# Mutating a minibinder against a bacterial toxin

The target is a bacterial toxin with this sequence: MKFRYDEAKNANLLTTRGIGFEEIILEIKNGNLIDILEHHNQAKYPNQKIMQIRCLGKIYCVPYVKEMDGSLFLKTLYPSRKATKKYL

The starting minibinder is: SIEEASRFAREFFELIVELAKGFNPRQVDRLLDKLERLNIYAEDEVEDYEEMVRQGEDVEYNAAMVEILNVIIVRMDKAMDRLDEQLERMRQ

Backbone model:
Amino acid sequence: MKFRYDEAKNANLLTTRGIGFEEIILEIKNGNLIDILEHHNQAKYPNQKIMQIRCLGKIYCVPYVKEMDGSLFLKTLYPSRKATKKYL
Amino acid sequence: SIEEASRFAREFFELIVELAKGFNPRQVDRLLDKLERLNIYAEDEVEDYEEMVRQGEDVEYNAAMVEILNVIIVRMDKAMDRLDEQLERMRQ
Repeated sequence: MKFRYDEAKNANLLTTRGIGFEEIILEIKNGNLIDILEHHNQAKYPNQKIMQIRCLGKIYCVPYVKEMDGSLFLKTLYPSRKATKKYL
Repeated sequence: SIEEASRFAREFFELIVELAKGFNPRQVDRLLDKLERLNIYAEDEVEDYEEMVRQGEDVEYNAAMVEILNVIIVRMDKAMDRLDEQLERMRQ
């Protein structure tokens, strides 16, 4: 499974939130993908899905688009209080 | 400015946390649900502004909006952490 992301977005996440896409990718490869959901805003983002990933004691939501070559383009990441309570 | 927006966001969420000290556990939990939903909406807005920047549309303005929204998201996350800690203390 190939992963892609915007390098500028990754740098911003690392600076502002202390976590970036590389940590998420590592957890996916380690078997910590918990669930895949439809995007909460189907009208605006009909082609995005959301991975829920166990990382650093929380569940992170990671919206993504599946590209034509089968790679997953990661859009952003944010922790989910609701999912963390549900699964952890 | 970004500095002014950052101070406003910090002071705003500090006020929210202070007001919540008078809430019962159910009210704190409901506030947390609402804040999380708002934070998700803010994430969607950031994605829209980032796309406009990538397309070269009003780059200075849209990049500033991205930066401001990221400040708001970070401050809201910190406020939610403090409210979670409050909720845990109330349930002990």

All structures and binding outcomes here come from computation, and none has been measured.

## The binder's second helix

What happens when binder aspartate 33 goes to serine, glutamate 43 to proline and arginine 91 to glutamine? On the second helix, Asp33 pairs with target Arg81, and Glu43 pairs with target Arg17 and rests on Tyr78. Third-helix Arg91 lies near the similarly charged target Lys85.

Prediction: Affinity decreases sharply, and no reliable bound arrangement emerges. Proline may disrupt the helix, though removing salt bridges could also matter. The starting design remains the running best.

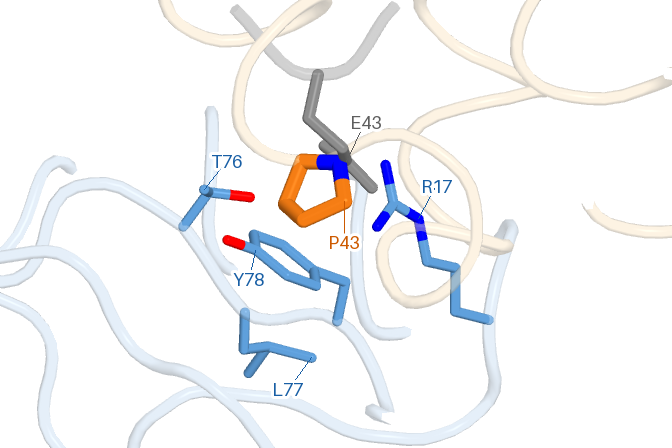
Glutamate 43 to proline, overlaid on the earlier pose near target Arg17 and Tyr78, with the old side chain gray, the new one orange and target residues blue. These views use one predicted model apiece and draw its polar contacts as dashes; the text follows the consensus of the predictions, so the two can differ.

How does changing aspartate 29 to lysine and isoleucine 40 to tyrosine play out? Binder Asp29 forms salt bridges with target Arg81 and Lys85, while Ile40 sits against target His40 and Tyr78.

Prediction: The pair is expected to hurt. Tyr40 keeps that packing and adds a hydrogen bond to target Ser80, but Lys29 loses the salt bridges. A positive charge probably suits this basic patch poorly.

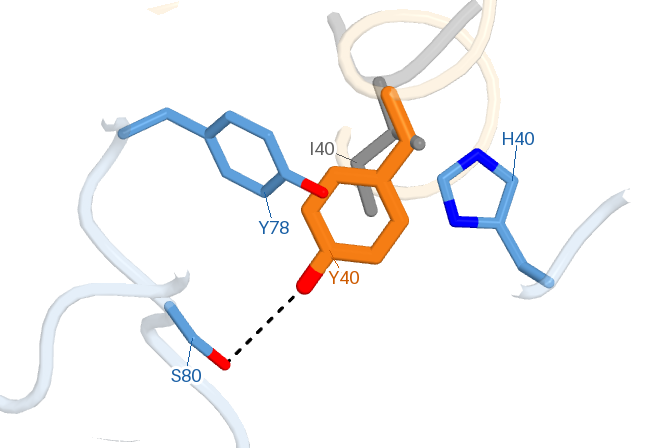
Isoleucine 40 to tyrosine, with target His40, Tyr78 and Ser80.

What about glutamate 47 to glutamine, aspartate 48 to glutamate and aspartate 84 to glutamate? Binder Glu47 contacts target Tyr45 and Gln48 and pairs with Lys75. Asp48 bonds to target Lys44 and Tyr45, and third-helix Asp84 pairs with target Arg81.

Prediction: This candidate is predicted to boost binding and becomes the running best. Gln47 and Glu48 give up their salt bridges but keep their hydrogen bonds. Glu48 now packs against target Lys44 and Tyr45, and Glu84 against Arg81, so the extra reach of glutamate may outweigh the lost charge pairs.

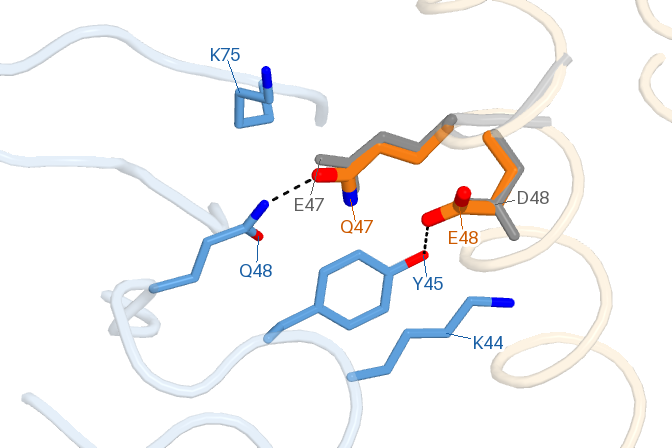
Glutamate 47 to glutamine and aspartate 48 to glutamate, with target Lys44, Tyr45, Gln48 and Lys75.

## Around target Thr16, His40 and Tyr78

What follows from valine 46 to threonine, valine 74 to lysine and aspartate 81 to asparagine? Binder Val46 grazes target Lys9. On the third helix, Val74 leans on target Thr16 and Asp81 has no lasting partner.

Prediction: The mutations are predicted to be tolerated, leaving the running best in place. All three positions keep much the same contacts, and gains and losses elsewhere may cancel.

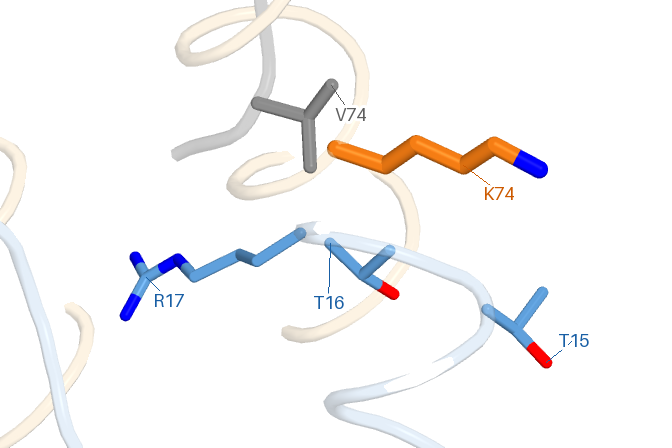
Valine 74 to lysine, with target Thr15, Thr16 and Arg17.

How does the binder fare with glutamate 36 to aspartate, isoleucine 40 to arginine and valine 74 to lysine? Second-helix Glu36 hydrogen-bonds to the backbone of target Arg81 and Lys82. Ile40 covers target His40 and Tyr78, and Val74 touches target Thr16.

Prediction: The combination is predicted to be very damaging. Arg40 still packs and adds a hydrogen bond to target Tyr78, but Asp36 and Lys74 disengage, and binder Asn70 releases target Asn12 and Arg17. Several anchors seem to loosen together.

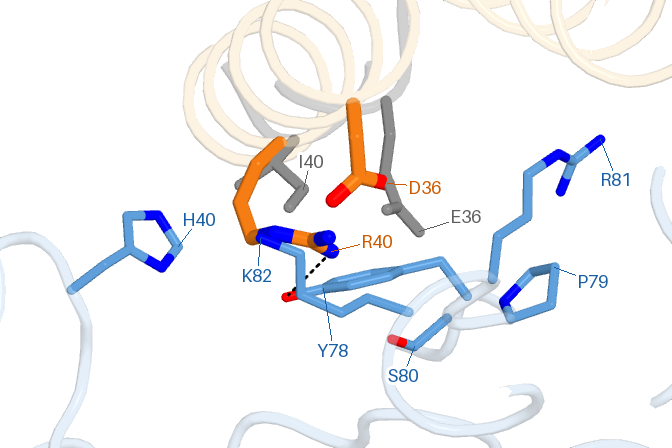
Isoleucine 40 to arginine and glutamate 36 to aspartate, with target His40, Tyr78, Arg81 and Lys82.

What if glutamate 43 goes to tryptophan, aspartate 44 to leucine and glutamate 45 to tyrosine? Mid-helix, binder Glu43 pairs with target Arg17, Asp44 hydrogen-bonds to target His40 and Tyr45, and Glu45 pairs with target Lys44.

Prediction: Computed affinity falls steeply. Trp43 settles against target Pro63 and Thr76, while Leu44 and Tyr45 find no stable partners. These bulky replacements apparently cannot make up for the lost polar network.

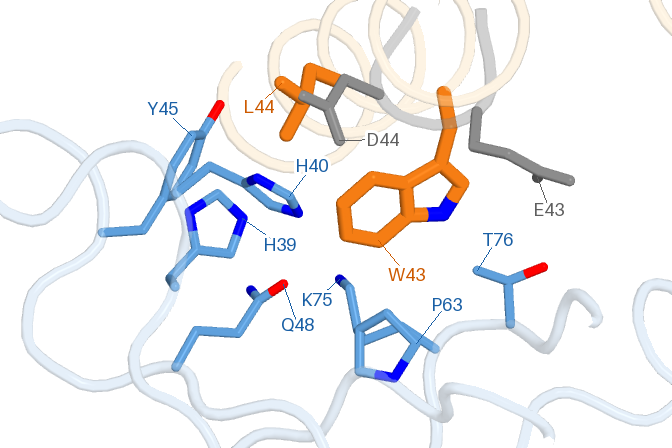
Glutamate 43 to tryptophan and aspartate 44 to leucine, with target His40, Tyr45, Pro63 and Thr76.

What is the effect of aspartate 33 to glutamate, glutamate 36 to alanine and glutamate 45 to isoleucine? Binder Asp33 and Glu36 both hold target Arg81, and Glu45 pairs with target Lys44.

Prediction: They are expected to hurt badly. None of the new residues stays in contact, and binder Asp29 loses target Lys85. Alanine has no side-chain group to bond with the target backbone, which plausibly contributes.

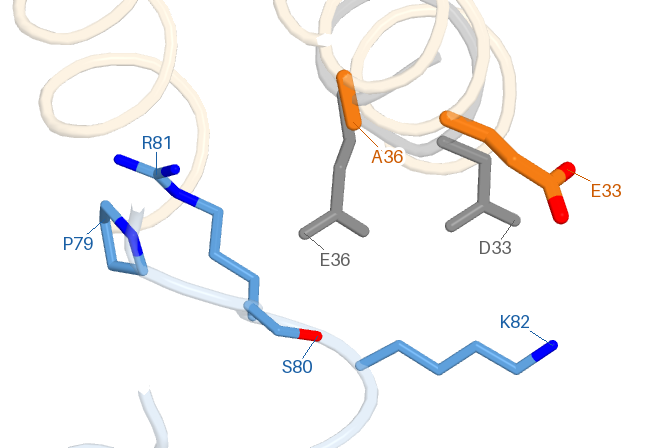
Glutamate 36 to alanine and aspartate 33 to glutamate, with target Ser80, Arg81 and Lys82.

What do isoleucine 40 to arginine and valine 74 to lysine do as a pair? Again, binder Ile40 starts against target His40 and Tyr78, and Val74 against Thr16.

Prediction: They are predicted to diminish binding, though less than with Asp36, so shortening residue 36 is costly in this setting. Arg40 packs, Lys74 drifts off and binder Asn70 loses its hydrogen bonds. Since Lys74 appeared in a tolerated candidate, arginine is the likelier cause.

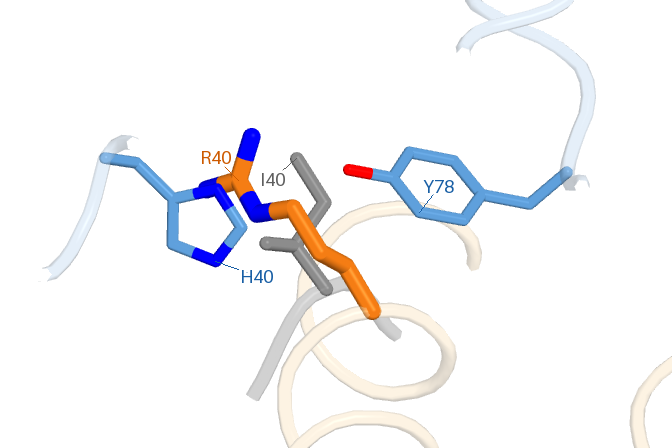
Isoleucine 40 to arginine, with target His40 and Tyr78.

Where do isoleucine 40 to phenylalanine, glutamate 43 to aspartate and aspartate 44 to leucine lead? Binder Ile40 and Glu43 share target Tyr78, Glu43 also pairs with Arg17, and Asp44 bonds to target His40 and Tyr45.

Prediction: Modelled affinity decreases greatly. Phe40 preserves the packing, but Asp43 only brushes its former partners and Leu44 touches target His40 without hydrogen bonding. The lost polar contacts are a likely explanation.

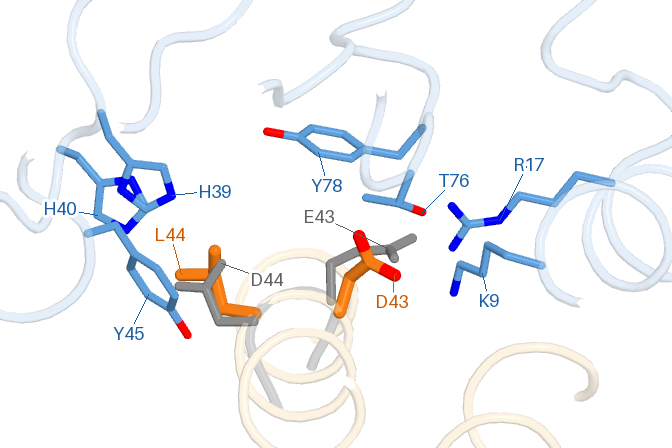
Aspartate 44 to leucine and glutamate 43 to aspartate, with target Arg17, His40, Tyr45 and Tyr78.

## The periphery and the region around target Arg17

What comes of glutamine 55 to alanine and arginine 75 to glutamine? These binder residues, on the second and third helices, have no consistent contact with the target.

Prediction: Predicted affinity is essentially unchanged, and neither mutation is kept. Both positions stay out of the interface, which probably explains it, although binder Glu51 gains a salt bridge to target Lys75.

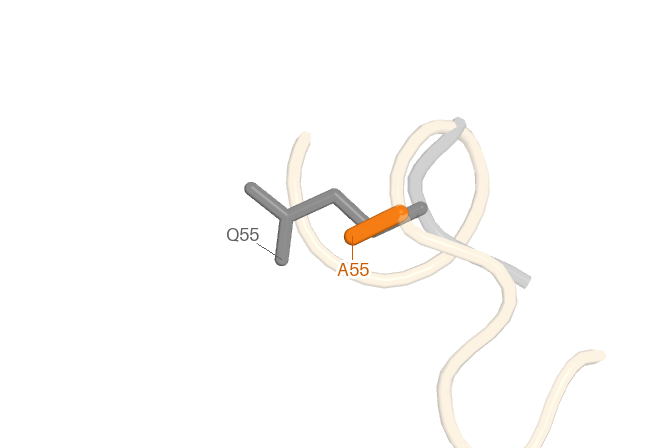
Glutamine 55 to alanine, with no target residue near enough to draw.

How about leucine 32 to arginine, aspartate 77 to glutamate and glutamate 84 to asparagine? Binder Leu32 and Glu84 pack against target Arg81 from neighbouring helices, with Glu84 also forming a salt bridge. Third-helix Asp77 skims target Pro79.

Prediction: The set is predicted to be severely damaging, and the complex cannot be modelled with confidence. Adding a positive charge beside target Arg81 while removing a negative one may repel it.

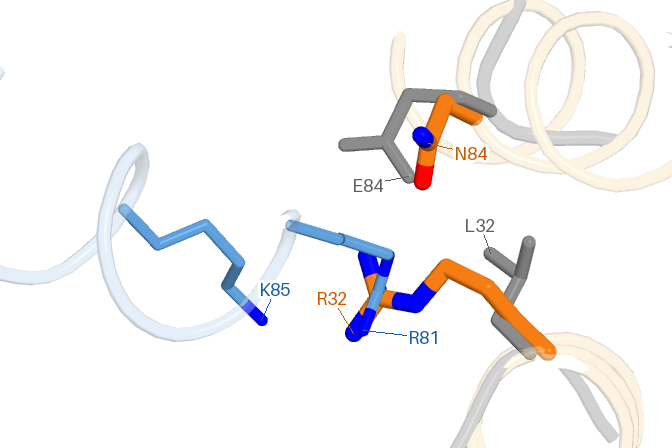
Glutamate 84 to asparagine and leucine 32 to arginine, overlaid on the earlier pose near target Arg81 and Lys85.

What results from glutamate 36 to glutamine, valine 74 to isoleucine and aspartate 77 to glutamate? Binder Glu36 grips the backbone of target Arg81 and Lys82, Val74 meets target Thr16, and Asp77 lightly touches target Pro79.

Prediction: Binding is predicted to weaken. Gln36 switches to the backbone of target Pro79, and Ile74 keeps Thr16. Glu77 gains a salt bridge to target Arg17 as binder Asn70 loses its bond there. The contacts do not single out a cause.

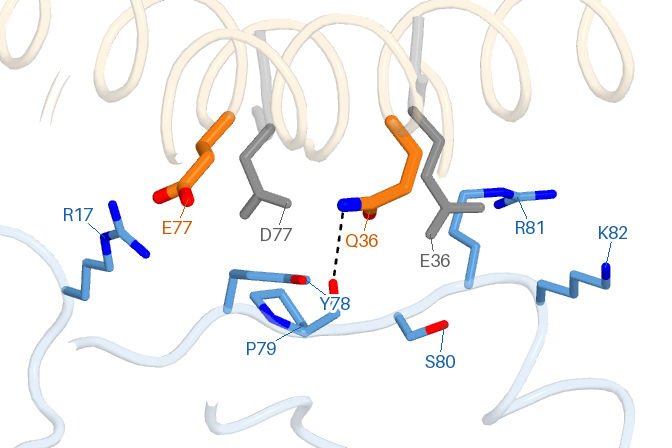
Glutamate 36 to glutamine and aspartate 77 to glutamate, with target Arg17, Pro79, Arg81 and Lys82.

What happens with lysine 21 to arginine, glutamate 43 to threonine and aspartate 81 to asparagine? Binder Glu43 engages target Arg17 and Tyr78, whereas first-helix Lys21 and third-helix Asp81 have no regular partners.

Prediction: This candidate is predicted to be advantageous and takes over as the running best. Thr43 hydrogen-bonds to target Arg17 and packs on Thr76, while Arg21 and Asn81 remain unengaged. Binder Asn39 also reaches target Arg17, and Asp33 gains Lys85. Compact, polar threonine may allow a closer fit, though its effect is not isolated.

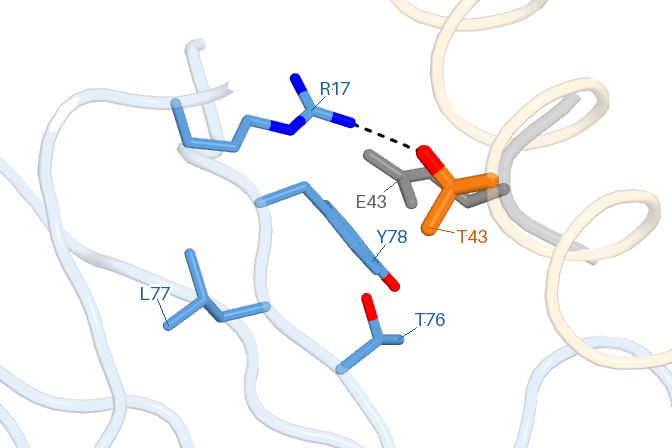
Glutamate 43 to threonine, with target Arg17, Thr76 and Tyr78.

What do isoleucine 40 to leucine and isoleucine 73 to alanine bring? Binder Ile40 lies on target His40 and Tyr78, and third-helix Ile73 grazes target Arg17.

Prediction: Computed affinity decreases. Leu40 keeps both partners, but Ala73 loses touch, and binder Asn39 and Asp77 lose contacts with target Arg17. Ile73 may help hold that arginine in place, or leucine may fit less well.

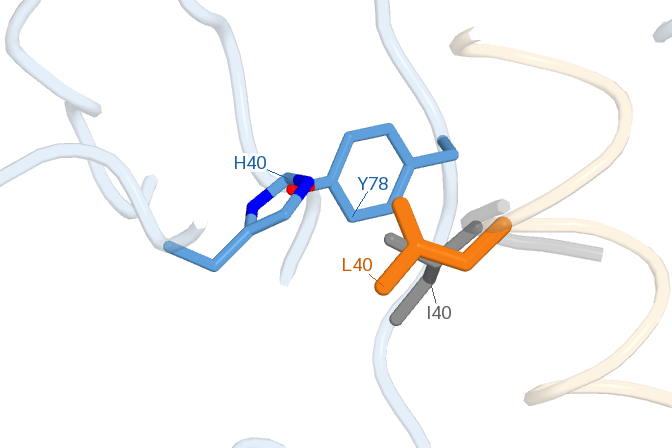
Isoleucine 40 to leucine, with target His40 and Tyr78.

## Around target Arg81 and Lys85

What if leucine 32 goes to isoleucine, glutamate 36 to lysine and glutamate 48 to lysine? Binder Leu32 flanks target Arg81, Glu36 bonds to the backbone of target Arg81 and Lys82, and Glu48 now only brushes target Tyr45.

Prediction: A large loss of binding is expected, with no dependable placement of the binder. The lysines probably face repulsion from the basic target, and Lys36 cannot accept backbone hydrogen bonds through its side chain.

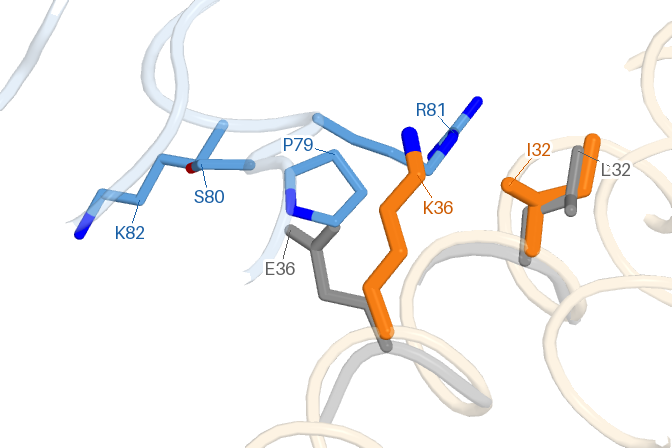
Glutamate 36 to lysine and leucine 32 to isoleucine, overlaid on the earlier pose near target Ser80, Arg81 and Lys82.

How do aspartate 33 to glutamine, glutamate 36 to glutamine and glutamine 47 to glutamate compare? Binder Asp33 pairs with target Arg81 and Lys85, Glu36 holds the nearby target backbone, and Gln47 contacts target Tyr45, Gln48 and Lys75.

Prediction: They are predicted to be tolerated, and the running best stands. Gln33 gives up its salt bridges, but Gln36 bonds to the backbone of target Pro79 and Arg81, and Glu47 pairs with target Lys9. These shifts may offset each other.

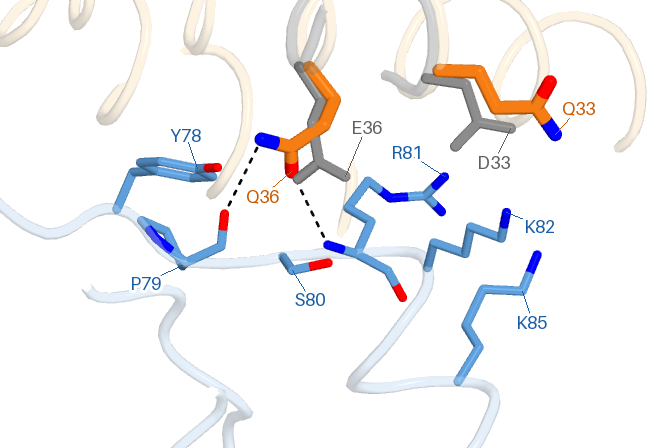
Glutamate 36 to glutamine and aspartate 33 to glutamine, with target Pro79, Arg81 and Lys85.

What about glutamate 36 to aspartate with valine 74 to lysine? Binder Glu36 packs on target Ser80 and Arg81 and bonds to the backbone of Arg81 and Lys82. Val74 rests on target Thr16.

Prediction: The pair is expected to help and is carried into the running best. Asp36 retains the backbone bond to target Arg81, while Lys74 only grazes target Thr15 and Thr16. Binder Ile73 now packs on target Thr16 and Arg17, and Asn81 bonds to target Lys58, suggesting a better-seated third helix. The same pair was predicted to hurt alongside Arg40, before Thr43 arrived, so context appears to matter.

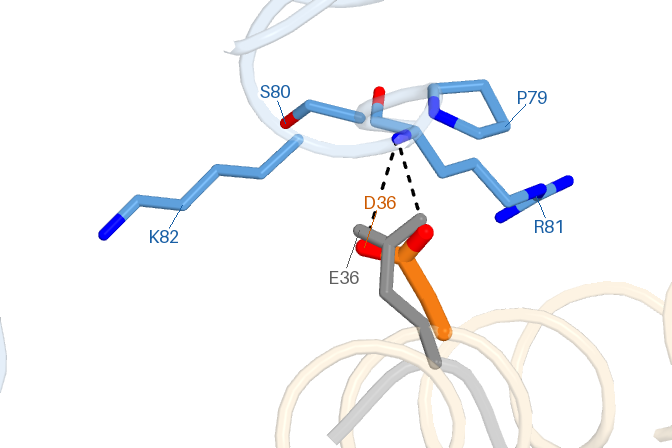
Glutamate 36 to aspartate, with target Ser80, Arg81 and Lys82.

What follows from aspartate 33 to glutamate, glutamate 50 to lysine and aspartate 77 to asparagine? Each binder residue makes salt bridges: Asp33 with target Arg81 and Lys85, Glu50 with target Lys9, and Asp77 now with target Arg17.

Prediction: These are predicted to diminish binding greatly. Glu33 keeps only target Lys85, Lys50 puts a like charge beside target Lys9, and Asn77 moves to the backbone of target Thr16. Charge matching probably suffers at all three sites.

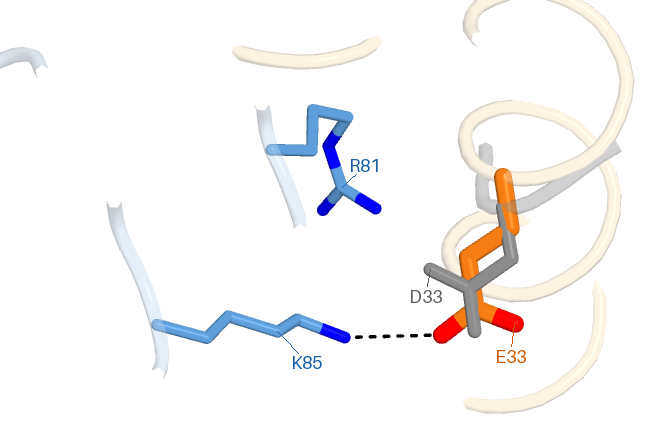
Aspartate 33 to glutamate, with target Arg81 and Lys85.

How does the binder respond to leucine 32 to phenylalanine, glutamate 45 to alanine and aspartate 77 to alanine? Binder Leu32 packs on target Arg81, Glu45 skims target Lys44, and Asp77 pairs with target Arg17.

Prediction: Predicted affinity drops heavily. Phe32 still packs, but neither alanine reaches the target, and binder Ile73 and Asn81 lose their contacts. Removing Asp77 may unseat the third helix.

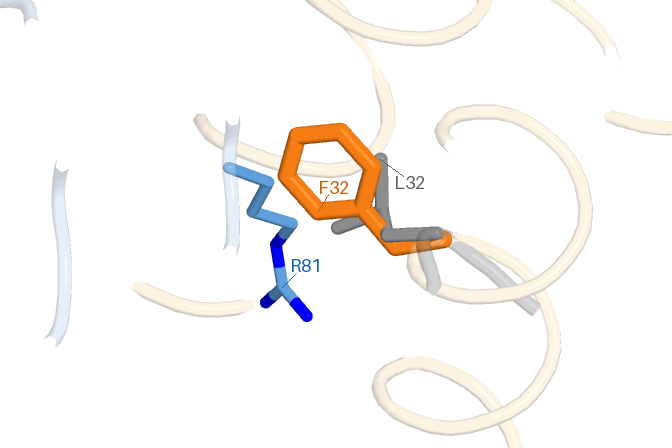
Leucine 32 to phenylalanine, with target Arg81.

## The whole interface

The overall best design carries Arg21, Asp36, Thr43, Gln47, Glu48, Lys74, Asn81 and Glu84. It has a confidently modelled interface and is predicted to bind far better than the start.

Its sequence is: SIEEASRFAREFFELIVELARGFNPRQVDRLLDKLDRLNIYATDEVQEYEEMVRQGEDVEYNAAMVEILNVIIKRMDKAMNRLEEQLERMRQ

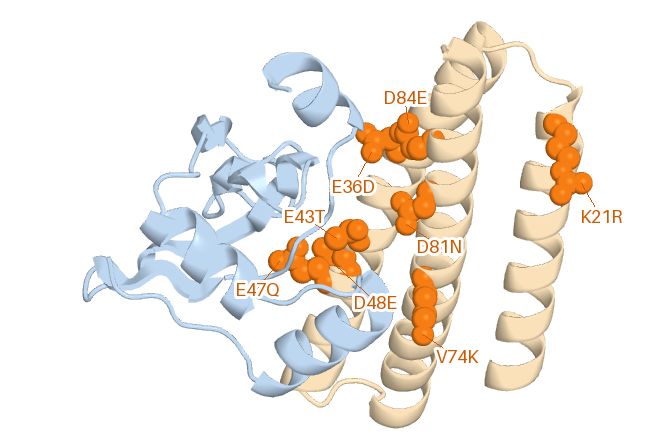
The final complex, with the target pale blue, the binder pale orange and side chains that differ from the start as orange spheres.

The predictions favor an acidic binder face against this basic target. Binder Asp29, Asp33 and Glu84 surround target Arg81, with Leu32 packing alongside and a hydrogen-bond acceptor at 36 meeting its backbone. Target Arg17 is best served by polar Asn39 and Thr43, hydrophobic Ile73 and acidic Asp77. Binder Ile40 covers target His40 and Tyr78, Asp44 and Gln47 hydrogen-bond around target Tyr45, and Glu50 pairs with target Lys9.

Because the mutations come in groups, individual preferences remain inferences. Still, the predictions argue against positive charges at binder positions 29, 32, 36 and 50, proline or great bulk at 43, and a hydrophobic residue at 44. They also favor leaving Leu32, Ile40 and Asp77 alone, since every candidate that replaces one is predicted to bind more weakly.